A tryptophan in a helix, close to a valine, an alanine and a methionine, marks the site studied here on a bacterial core-binding (CB) domain-containing protein. The binder is an antibody Fv. All structures and binding effects described below are computed, not measured.

Target sequence: MSNQKVNASSIATCPRLITAAGDQAHRRFLEFFAANIRNPHTRRAYGRAVTEFLDWSEVAMGVVSIIEVQPLHVASWVESKTRQVSAPTVKQQLAAVRHCFDWLVTG

Starting antibody: VH: DVQLKQSGSSLVQPSQSLSVTCTVSGFSLKFYLVHWVRQSPGKGLEWLGVIYLLGVTRYNAAFISRLSITKDNSKSQVFFKMNSLQARDTAIYYCARQDVENPYYRDMDYWGQGTSVTVSS VL: DIQVTQTPSSLSASLGGKVTITCKTSQDISNLLAWYQHKPGKGPRLLIHYSSNLQPGIPSRFSGSGSGRDYSFSISNLEPEDIATYYCLQSFGGRTFGGGTKLEIK

Structure prediction before any mutation:
Amino acid sequence: MSNQKVNASSIATCPRLITAAGDQAHRRFLEFFAANIRNPHTRRAYGRAVTEFLDWSEVAMGVVSIIEVQPLHVASWVESKTRQVSAPTVKQQLAAVRHCFDWLVTG
Amino acid sequence: DVQLKQSGSSLVQPSQSLSVTCTVSGFSLKFYLVHWVRQSPGKGLEWLGVIYLLGVTRYNAAFISRLSITKDNSKSQVFFKMNSLQARDTAIYYCARQDVENPYYRDMDYWGQGTSVTVSS
Amino acid sequence: DIQVTQTPSSLSASLGGKVTITCKTSQDISNLLAWYQHKPGKGPRLLIHYSSNLQPGIPSRFSGSGSGRDYSFSISNLEPEDIATYYCLQSFGGRTFGGGTKLEIK
């Protein structure tokens, strides 16, 4: 590991791209998890995956608005994750991201 | 071995352009950001800009009208161009790498050797 | 734009002593602040990121703290190799270096 890990207290509970979009976007983000995922363990895993993707999109790809997120951003994130975690984990995280964006677009 | 190697020193006439190439090794521009920073006697370190993984750029507002950063991932090269140089632009120009694996570690960890630029009067 | 004010601009201290440098920002930057060491003829060296986290290989006599708009950096047990200029860097929005602190050891 080249960088010192930050403790759990440094992990954002709501992505900056969501909070920057206003209270309605924040509420819809939380509603996604409440409405679509009943298992608490699965809900937390999906929340982490989506939060990590959105934070990564800002930091690594320069996205400044959630409406700028494109399939190529997701593809780039998936490529990065295959260097870090197992293929089943990547598939689970990708599913979470896809579901969240489908919800945000249709809402 | 992570290395950022910059093109050599330049003497530039006023109003002309500076071009610096940063050639990287030991990591891929597919997965790391590259920043440009200069050090001048009057202002110390100044951040100039960054190129993100997919080619989007962000520049310091004071320089945005004069800067262009591009890259070629297949050649492991980042290209810095600054137009309309004046005496106050005399500085050492650096390229520097940023890891993006953890979004809370947003800082430049490996630096090039620097390119000394003198703008003649 | 996020403004960063670093104080003092210069320091003189004794070997074995302790110094503290501060950076204040124009808005809350959520601990997204780093500290760099810069020596003549070399590129800057990252010491601390995320306000308080030591970069691997950096001695523990370097430390950082702070939150919100107010950040501090300290060097204890000063050694001759600590002669350098030190900079903070905010990374919350764009990047802004502090004005630097030149450290001399008497």
């Amino acid at each position: 590991m080249s960088n010192q890990k930050v403790n759990a207290s440094s992990i954002a509970t709501c992505p900056r791209l969501i909070t920057a979009a206003g209270d309605q976007a924040h509420r819809r983000f939380l509603e996604f998890f409440a409405a679509n995922i009943r298992n608490p363990h699965t809900r937390r895993a999906y929340g982490r995956a989506v939060t990590e993707f959105l934070d990564w999109s800002e930091v690594a790809m320069g996205v400044v608005s959630i409406i700028e997120v494109q399939p190529l951003h997701v593809a780039s994130w998936v490529e990065s994750k295959t260097r870090q975690v197992s293929a089943p984990t990547v598939k689970q995280q990708l599913a979470a991201v896809r579901h969240c964006f489908d919800w945000l677009v249709t809402g | 071995d992570v290395q950022l190697k910059q093109s050599g020193s330049s003497l530039v006439q006023p109003s002309q352009s500076l071009s610096v190439t940063c050639t990287v090794s030991g990591f891929s521009l597919k997965f790391y950001l590259v920043h440009w920073v200069r050090q001048s006697p009057g202002k110390g370190l100044e951040w100039l800009g960054v190129i993100y993984l997919l080619g989007v750029t962000r520049y310091n507002a004071a320089f945005i009208s004069r800067l262009s950063i591009t890259k070629d991932n297949s050649k492991s090269q980042v290209f810095f161009k600054m137009n309309s140089l004046q005496a106050r632009d005399t500085a050492i120009y650096y390229c520097a790498r940023q890891d993006v694996e953890n979004p809370y570690y947003r800082d430049m960890d490996y630096w090039g050797q620097g390119t000394s630029v003198t703008v003649s009067s | 734009d996020i403004q960063v004010t670093q104080t003092p601009s210069s320091l003189s201290a004794s070997l074995g002593g302790k110094v503290t440098i501060t950076c204040k920002t124009s808005q809350d930057i959520s601990n997204l602040l780093a500290w760099y060491q810069h020596k003549p003829g070399k590129g800057p060296r990252l010491l601390i990121h995320y306000s308080s986290n030591l970069q691997p290989g950096i001695p523990s006599r370097f430390s950082g703290s702070g939150s919100g708009r107010d950040y501090s950096f300290s060097i204890s047990n000063l050694e001759p190799e600590d002669i350098a200029t030190y900079y903070c860097l905010q990374s919350f929005g764009g990047r802004t270096f502090g004005g630097g602190t030149k450290l001399e050891i008497k």

Numbering runs sequentially along each chain. Antibody residues are labelled heavy or light, and unlabelled residues belong to the target. At the start, heavy CDR-H2 lies against the stretch from V59 to G62, CDR-H1 reaches E79 and R83, and CDR-H3 meets D55, W56 and Q84. Each mutant is made from, and compared with, the best design so far, called the parent sequence.

## Mutant 1

Would you expect heavy Y104K with heavy Y105R to destabilise the complex?

Result: No, predicted stability stays about the same. Neither CDR-H3 tyrosine has a steady target contact, and neither basic replacement finds one.

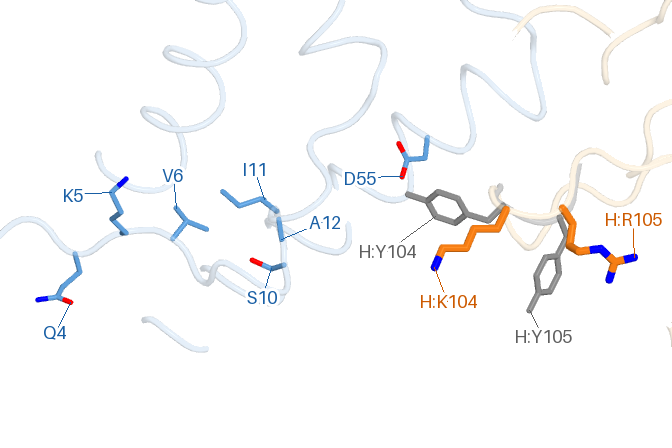
Heavy Y104K and Y105R near Q4, K5 and D55, with old side chains gray, new ones orange and target residues blue. Throughout, dashed lines are the polar contacts of just the one model drawn; the text counts only contacts that most of the models share.

## Mutant 2

Do heavy Y52D and heavy D109Y compromise binding relative to the parent sequence?

Result: Yes, predicted binding suffers severely, and no reliable pose emerges. Heavy Y52 rests on V59, A60, M61 and G62, a nonpolar patch that probably suits aspartate poorly. Heavy D109 has no steady contact, though its replacement may also contribute.

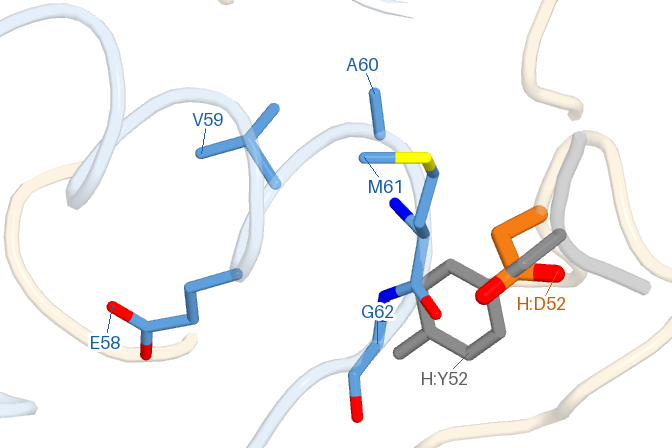
Heavy Y52D beside E58 to G62.

## Mutant 3

Is heavy Y52F plus heavy L54M a gain-of-affinity pair?

Result: No, predicted affinity is essentially unchanged. Heavy F52 covers the same patch as tyrosine, suggesting that the hydroxyl is dispensable. Heavy M54 keeps leucine's contacts with M61 and L72 but not S76.

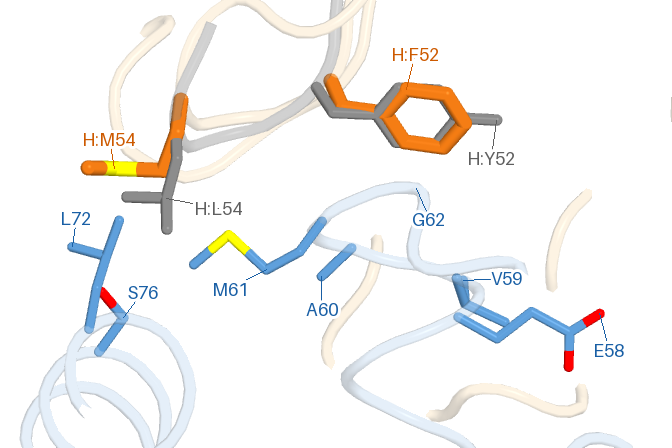
Heavy Y52F and L54M with V59 to G62, L72 and S76.

## Mutant 4

Would you expect heavy Q98K with light F92V to destabilise the complex?

Result: No, the complex is likely stabilised, and this becomes the parent sequence. Heavy position 98 only grazes V59 either way, and light position 92 loses its backbone hydrogen bond to R16, so local contacts do not explain the gain.

Elsewhere, heavy L53 reaches M61, heavy P103 meets W56 and heavy Y104 hydrogen-bonds to D55, while heavy R106 leaves V59. The loops may be better seated, but neither replacement can be credited alone.

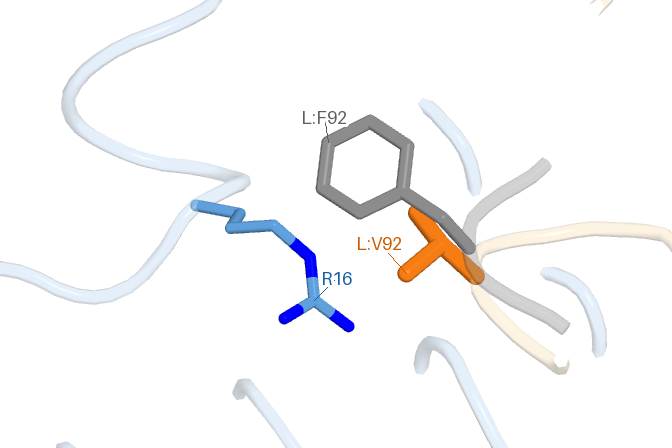
Light F92V beside R16.

## Mutant 5

Do heavy L53T and heavy L54F compromise binding?

Result: Yes, predicted binding is far poorer, with no dependable pose. In the parent sequence, heavy L53 touches W56, A60 and M61 and shares a backbone hydrogen bond with A60, while heavy L54 lies against M61 and L72. A smaller polar residue beside a rigid ring may spoil that nonpolar fit.

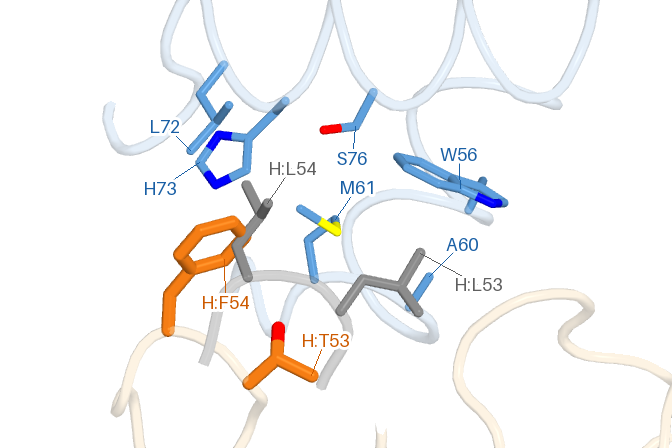
Heavy L53T and L54F with W56, A60, M61 and L72.

## Mutant 6

Do heavy L54T and heavy Y104E bring a gain of affinity?

Result: No, they reduce predicted affinity, and the pose shifts. Heavy T54 still touches M61 and hydrogen-bonds to its backbone, but misses L72. Heavy E104 gives up the tyrosine's bond to D55, plausibly through charge repulsion, and only brushes Q4. Heavy P103 also leaves D55 and W56, and heavy E101 leaves Q84.

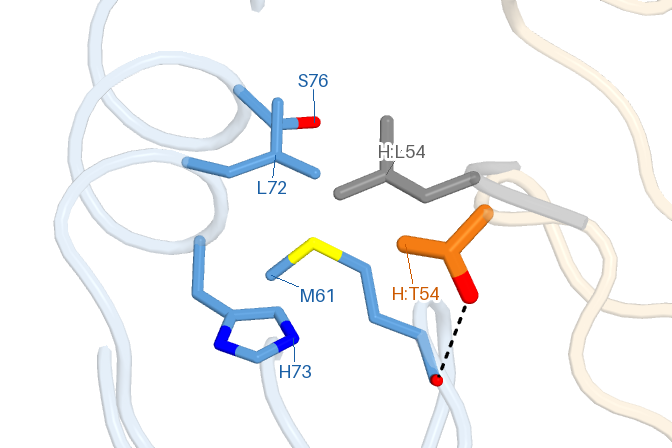
Heavy L54T near M61, L72 and S76.

## Mutant 7

Would you expect heavy L33Y with heavy Y104W to destabilise the complex?

Result: Yes, the complex is likely much less stable, and the antibody finds no convincing placement. Heavy L33 in CDR-H1 sits against A60, where a larger residue may not fit. Tryptophan also removes the heavy Y104 hydroxyl, the probable partner of D55.

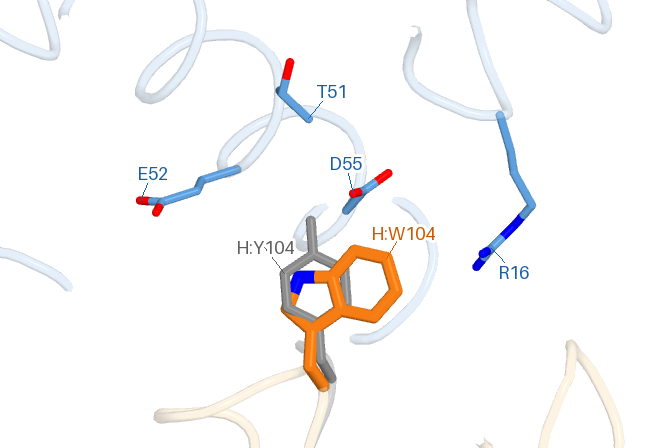
Heavy Y104W, laid onto the parent pose, near R16, E52 and D55.

## Mutant 8

Do heavy L33R and heavy Y104F compromise binding?

Result: Yes, the predicted loss is large, again without a trustworthy pose. Arginine puts length and charge where leucine meets A60, and the phenylalanine side chain cannot hydrogen-bond to D55. Either change could be responsible.

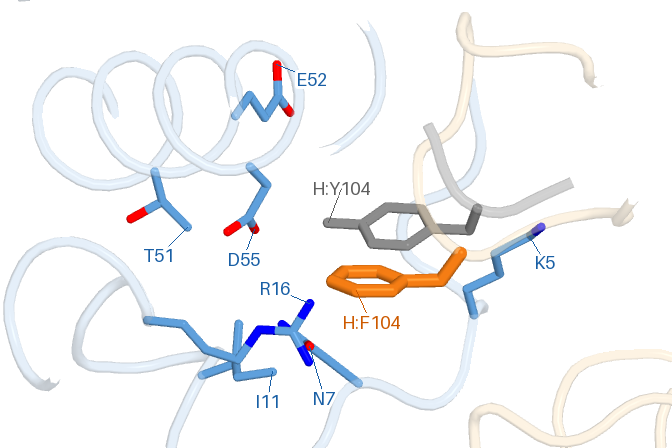
Heavy Y104F near R16, E52 and D55.

## Mutant 9

Is heavy Y52L plus heavy Y104R a gain-of-affinity pair?

Result: No, predicted affinity barely moves. Heavy L52 holds A60 and M61 but loses V59 and G62. Heavy R104 forms salt bridges with D55 and E58, although it approaches the like-charged R16.

Nearby, heavy L33 moves from A60 to V59, heavy R58 bonds to the G62 backbone, and heavy V100 trades its hydrogen bond to W56 for packing. Gains and losses may cancel.

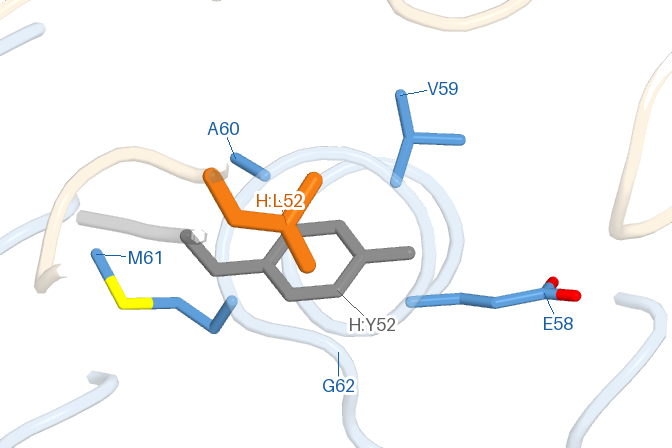
Heavy Y52L beside E58 to G62.

## Mutant 10

Would you expect heavy Y52Q with heavy L53F to destabilise the complex?

Result: Yes, predicted stability drops sharply, and the pose is uncertain. Glutamine offers a polar amide to the patch that tyrosine covered, while phenylalanine may crowd the spot where heavy L53 meets the A60 backbone.

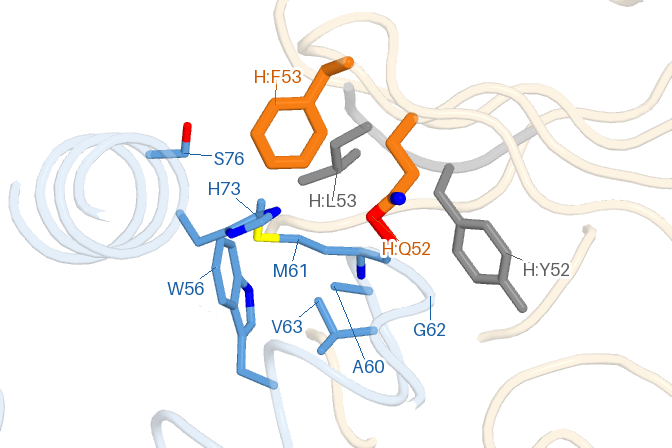
Heavy Y52Q and L53F with W56, A60, M61 and G62.

## Mutant 11

Do heavy F31W and heavy V56K compromise binding?

Result: No, they are a predicted improvement, and both pass into the parent sequence. Heavy W31 keeps phenylalanine's contacts with E79 and R83 and adds S80. Heavy V56 hardly reached M61, whereas heavy K56 lies against G62, hydrogen-bonds to its backbone and forms a salt bridge with E68. A broader ring and a long, positive side chain both look well suited, but their shares are not separated.

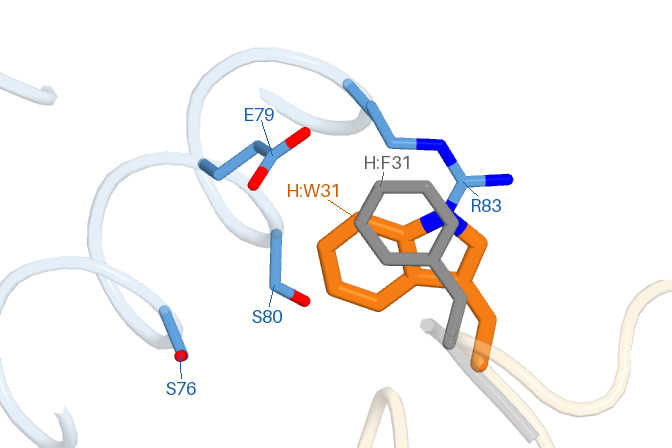
Heavy F31W against E79, S80 and R83.

## Mutant 12

Do heavy E101Y and light Y50H bring a gain of affinity?

Result: No, predicted affinity falls. Heavy position 101 exchanges packing against Q84 for a hydrogen bond to R83, and light position 50 has no steady contact either way.

Heavy P103 leaves W56 and V59, and heavy Y104 loses its bond to D55. These losses seem to outweigh a new contact between heavy L53 and W56 and a salt bridge to E58 from heavy R106, which also nears the positive R16.

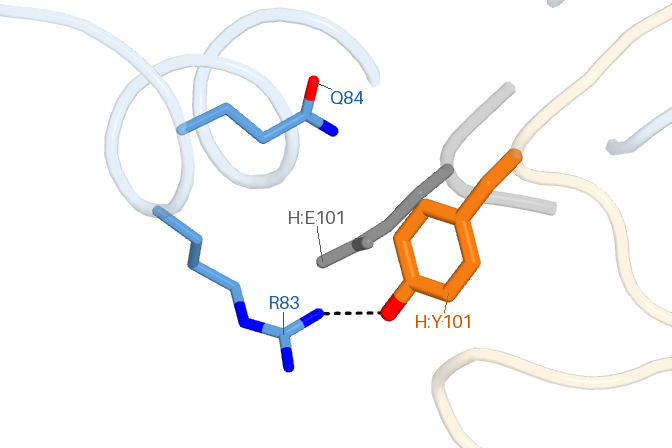
Heavy E101Y near R83 and Q84.

## Mutant 13

Would you expect heavy V100P with heavy P103T to destabilise the complex?

Result: No, stability likely stays about the same. Heavy P100 keeps A60 but loses V59 and the backbone hydrogen bond to W56. Heavy T103 drops proline's contacts with D55, W56 and V59.

Other residues may compensate: heavy L54 reaches S76, heavy E101 now hydrogen-bonds to Q84, and heavy L53 swaps M61 for W56.

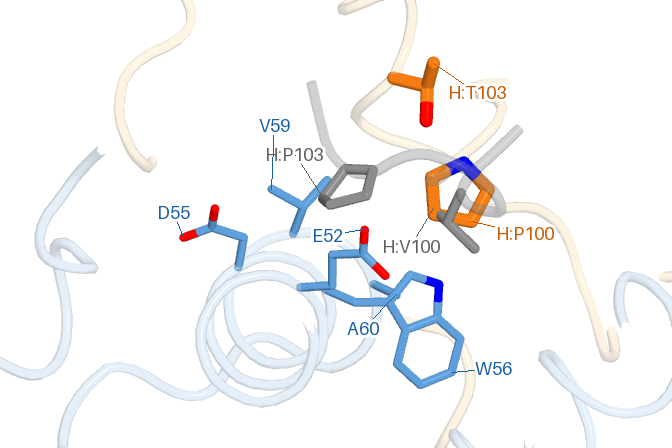
Heavy V100P and P103T with D55, W56, V59 and A60.

## Mutant 14

Do heavy Y52V and heavy V100M compromise binding?

Result: Yes, predicted binding is much weaker. Heavy V52 retains A60 and M61 but loses V59 and G62. Heavy M100 preserves valine's contacts and adds packing against W56, while heavy L33 gains V59 and heavy L53 gains W56.

Contacts alone do not explain the size of the drop, since heavy L52 touched the same residues in mutant 9. Valine may fill the space less well, or methionine may crowd its surroundings.

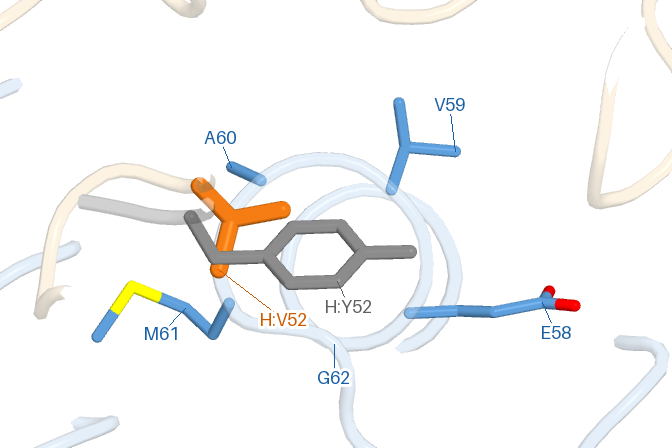
Heavy Y52V beside E58 to G62.

## Mutant 15

Is heavy Y52H plus heavy L53K a gain-of-affinity pair?

Result: No, predicted affinity falls steeply, and no credible pose remains. A smaller, more polar ring and a charged lysine replace the residues covering A60 and M61. Burying them there would probably be costly.

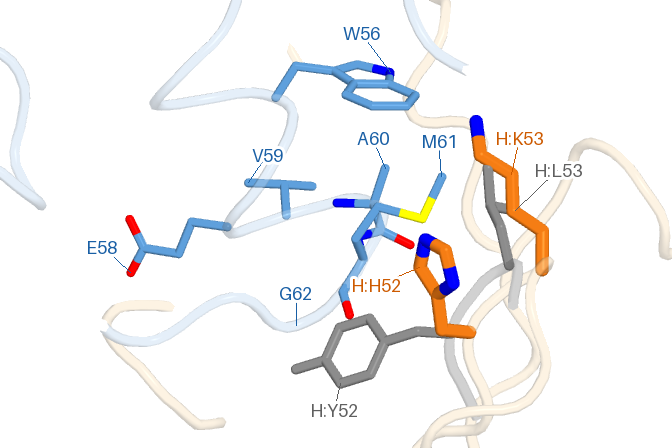
Heavy Y52H and L53K, laid onto the parent pose, with W56 and V59 to G62.

## Mutant 16

Would you expect heavy Y52G with heavy Y105E to destabilise the complex?

Result: Yes, the complex is likely greatly destabilised, and its arrangement is unresolved. Glycine removes the side chain covering V59 to G62. That seems the likelier cause, as heavy Y105 has no steady contact, though added negative charge could also matter.

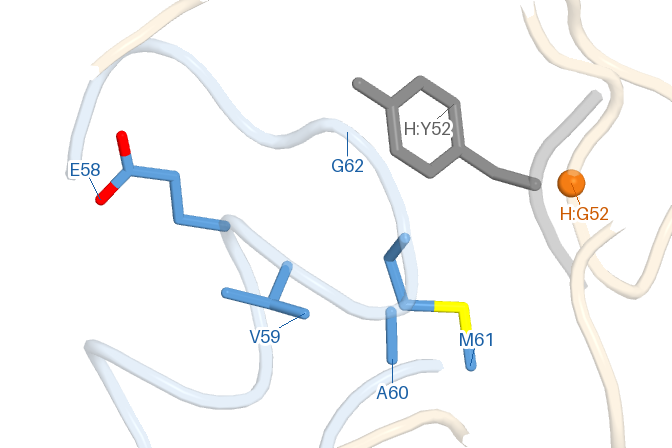
Heavy Y52G, laid onto the parent pose, beside E58 to G62.

## Mutant 17

Do heavy W31F and heavy L53V compromise binding?

Result: Yes, predicted binding weakens. Heavy F31 still touches E79, S80 and R83, so the S80 contact does not require tryptophan. Heavy V53 keeps its packing and backbone bond with A60 but loses M61. The shorter side chain is a plausible cause, although the smaller ring may contribute.

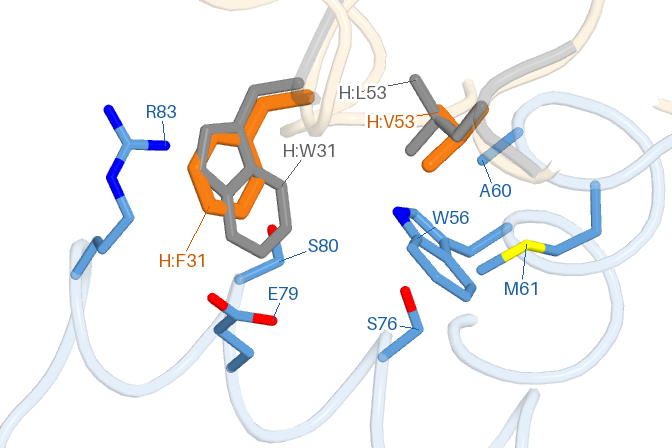
Heavy W31F and L53V with A60, M61, E79, S80 and R83.

## Mutant 18

Do heavy Y52T and heavy E101H bring a gain of affinity?

Result: No, they greatly reduce predicted affinity. Heavy T52 retains only M61 from tyrosine's patch, and heavy H101 scarcely reaches Q84. Heavy P103 also leaves V59, and heavy R106 nears the like-charged R16. The loss is consistent with poor nonpolar coverage at heavy position 52, though neither replacement is tested alone.

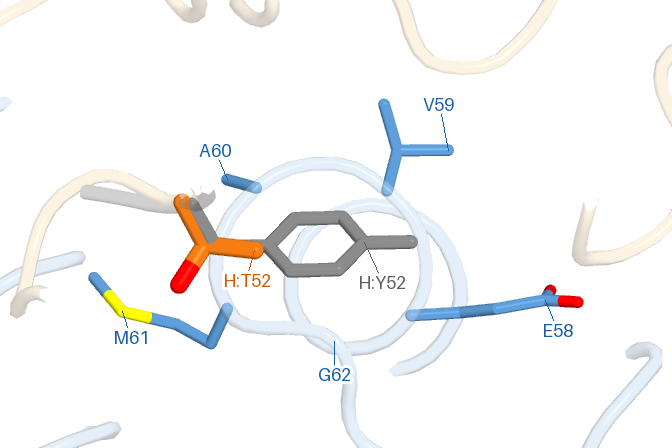
Heavy Y52T beside E58 to G62.

## What the target wants

The best design is mutant 11, carrying heavy F31W, heavy V56K, heavy Q98K and light F92V. It is predicted to bind far better than the starting antibody, with moderate confidence in the modelled interface.

Final sequence: VH: DVQLKQSGSSLVQPSQSLSVTCTVSGFSLKWYLVHWVRQSPGKGLEWLGVIYLLGKTRYNAAFISRLSITKDNSKSQVFFKMNSLQARDTAIYYCARKDVENPYYRDMDYWGQGTSVTVSS VL: DIQVTQTPSSLSASLGGKVTITCKTSQDISNLLAWYQHKPGKGPRLLIHYSSNLQPGIPSRFSGSGSGRDYSFSISNLEPEDIATYYCLQSVGGRTFGGGTKLEIK

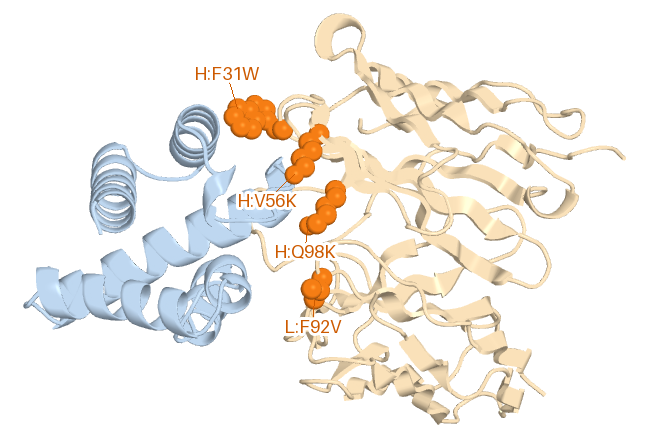
The final complex, with the target pale blue, the binder pale orange and side chains that differ from the start as orange spheres.

Because the replacements come in pairs, preferences at single positions are inferences. The predictions favor a nonpolar core over V59, A60 and M61. Heavy position 52 suits tyrosine or phenylalanine, with leucine tolerated alongside heavy Y104R. Heavy position 53 suits leucine, bonded through its backbone to A60. Heavy position 54 suits leucine or methionine reaching M61 and L72, and heavy position 33 is best left as leucine.

Around that core, the predictions favor heavy W31 against E79, S80 and R83, heavy K56 reaching G62 and E68, and a hydrogen-bond donor such as tyrosine or arginine at heavy position 104 facing D55. Heavy K30 pairs with E79 and heavy E101 meets Q84, while heavy V100 and P103 contact W56 and V59 but tolerate some change.

The predictions argue against small or strongly polar residues at heavy position 52, departures from leucine at heavy position 53, bulky residues at heavy position 33, and negative charge facing D55.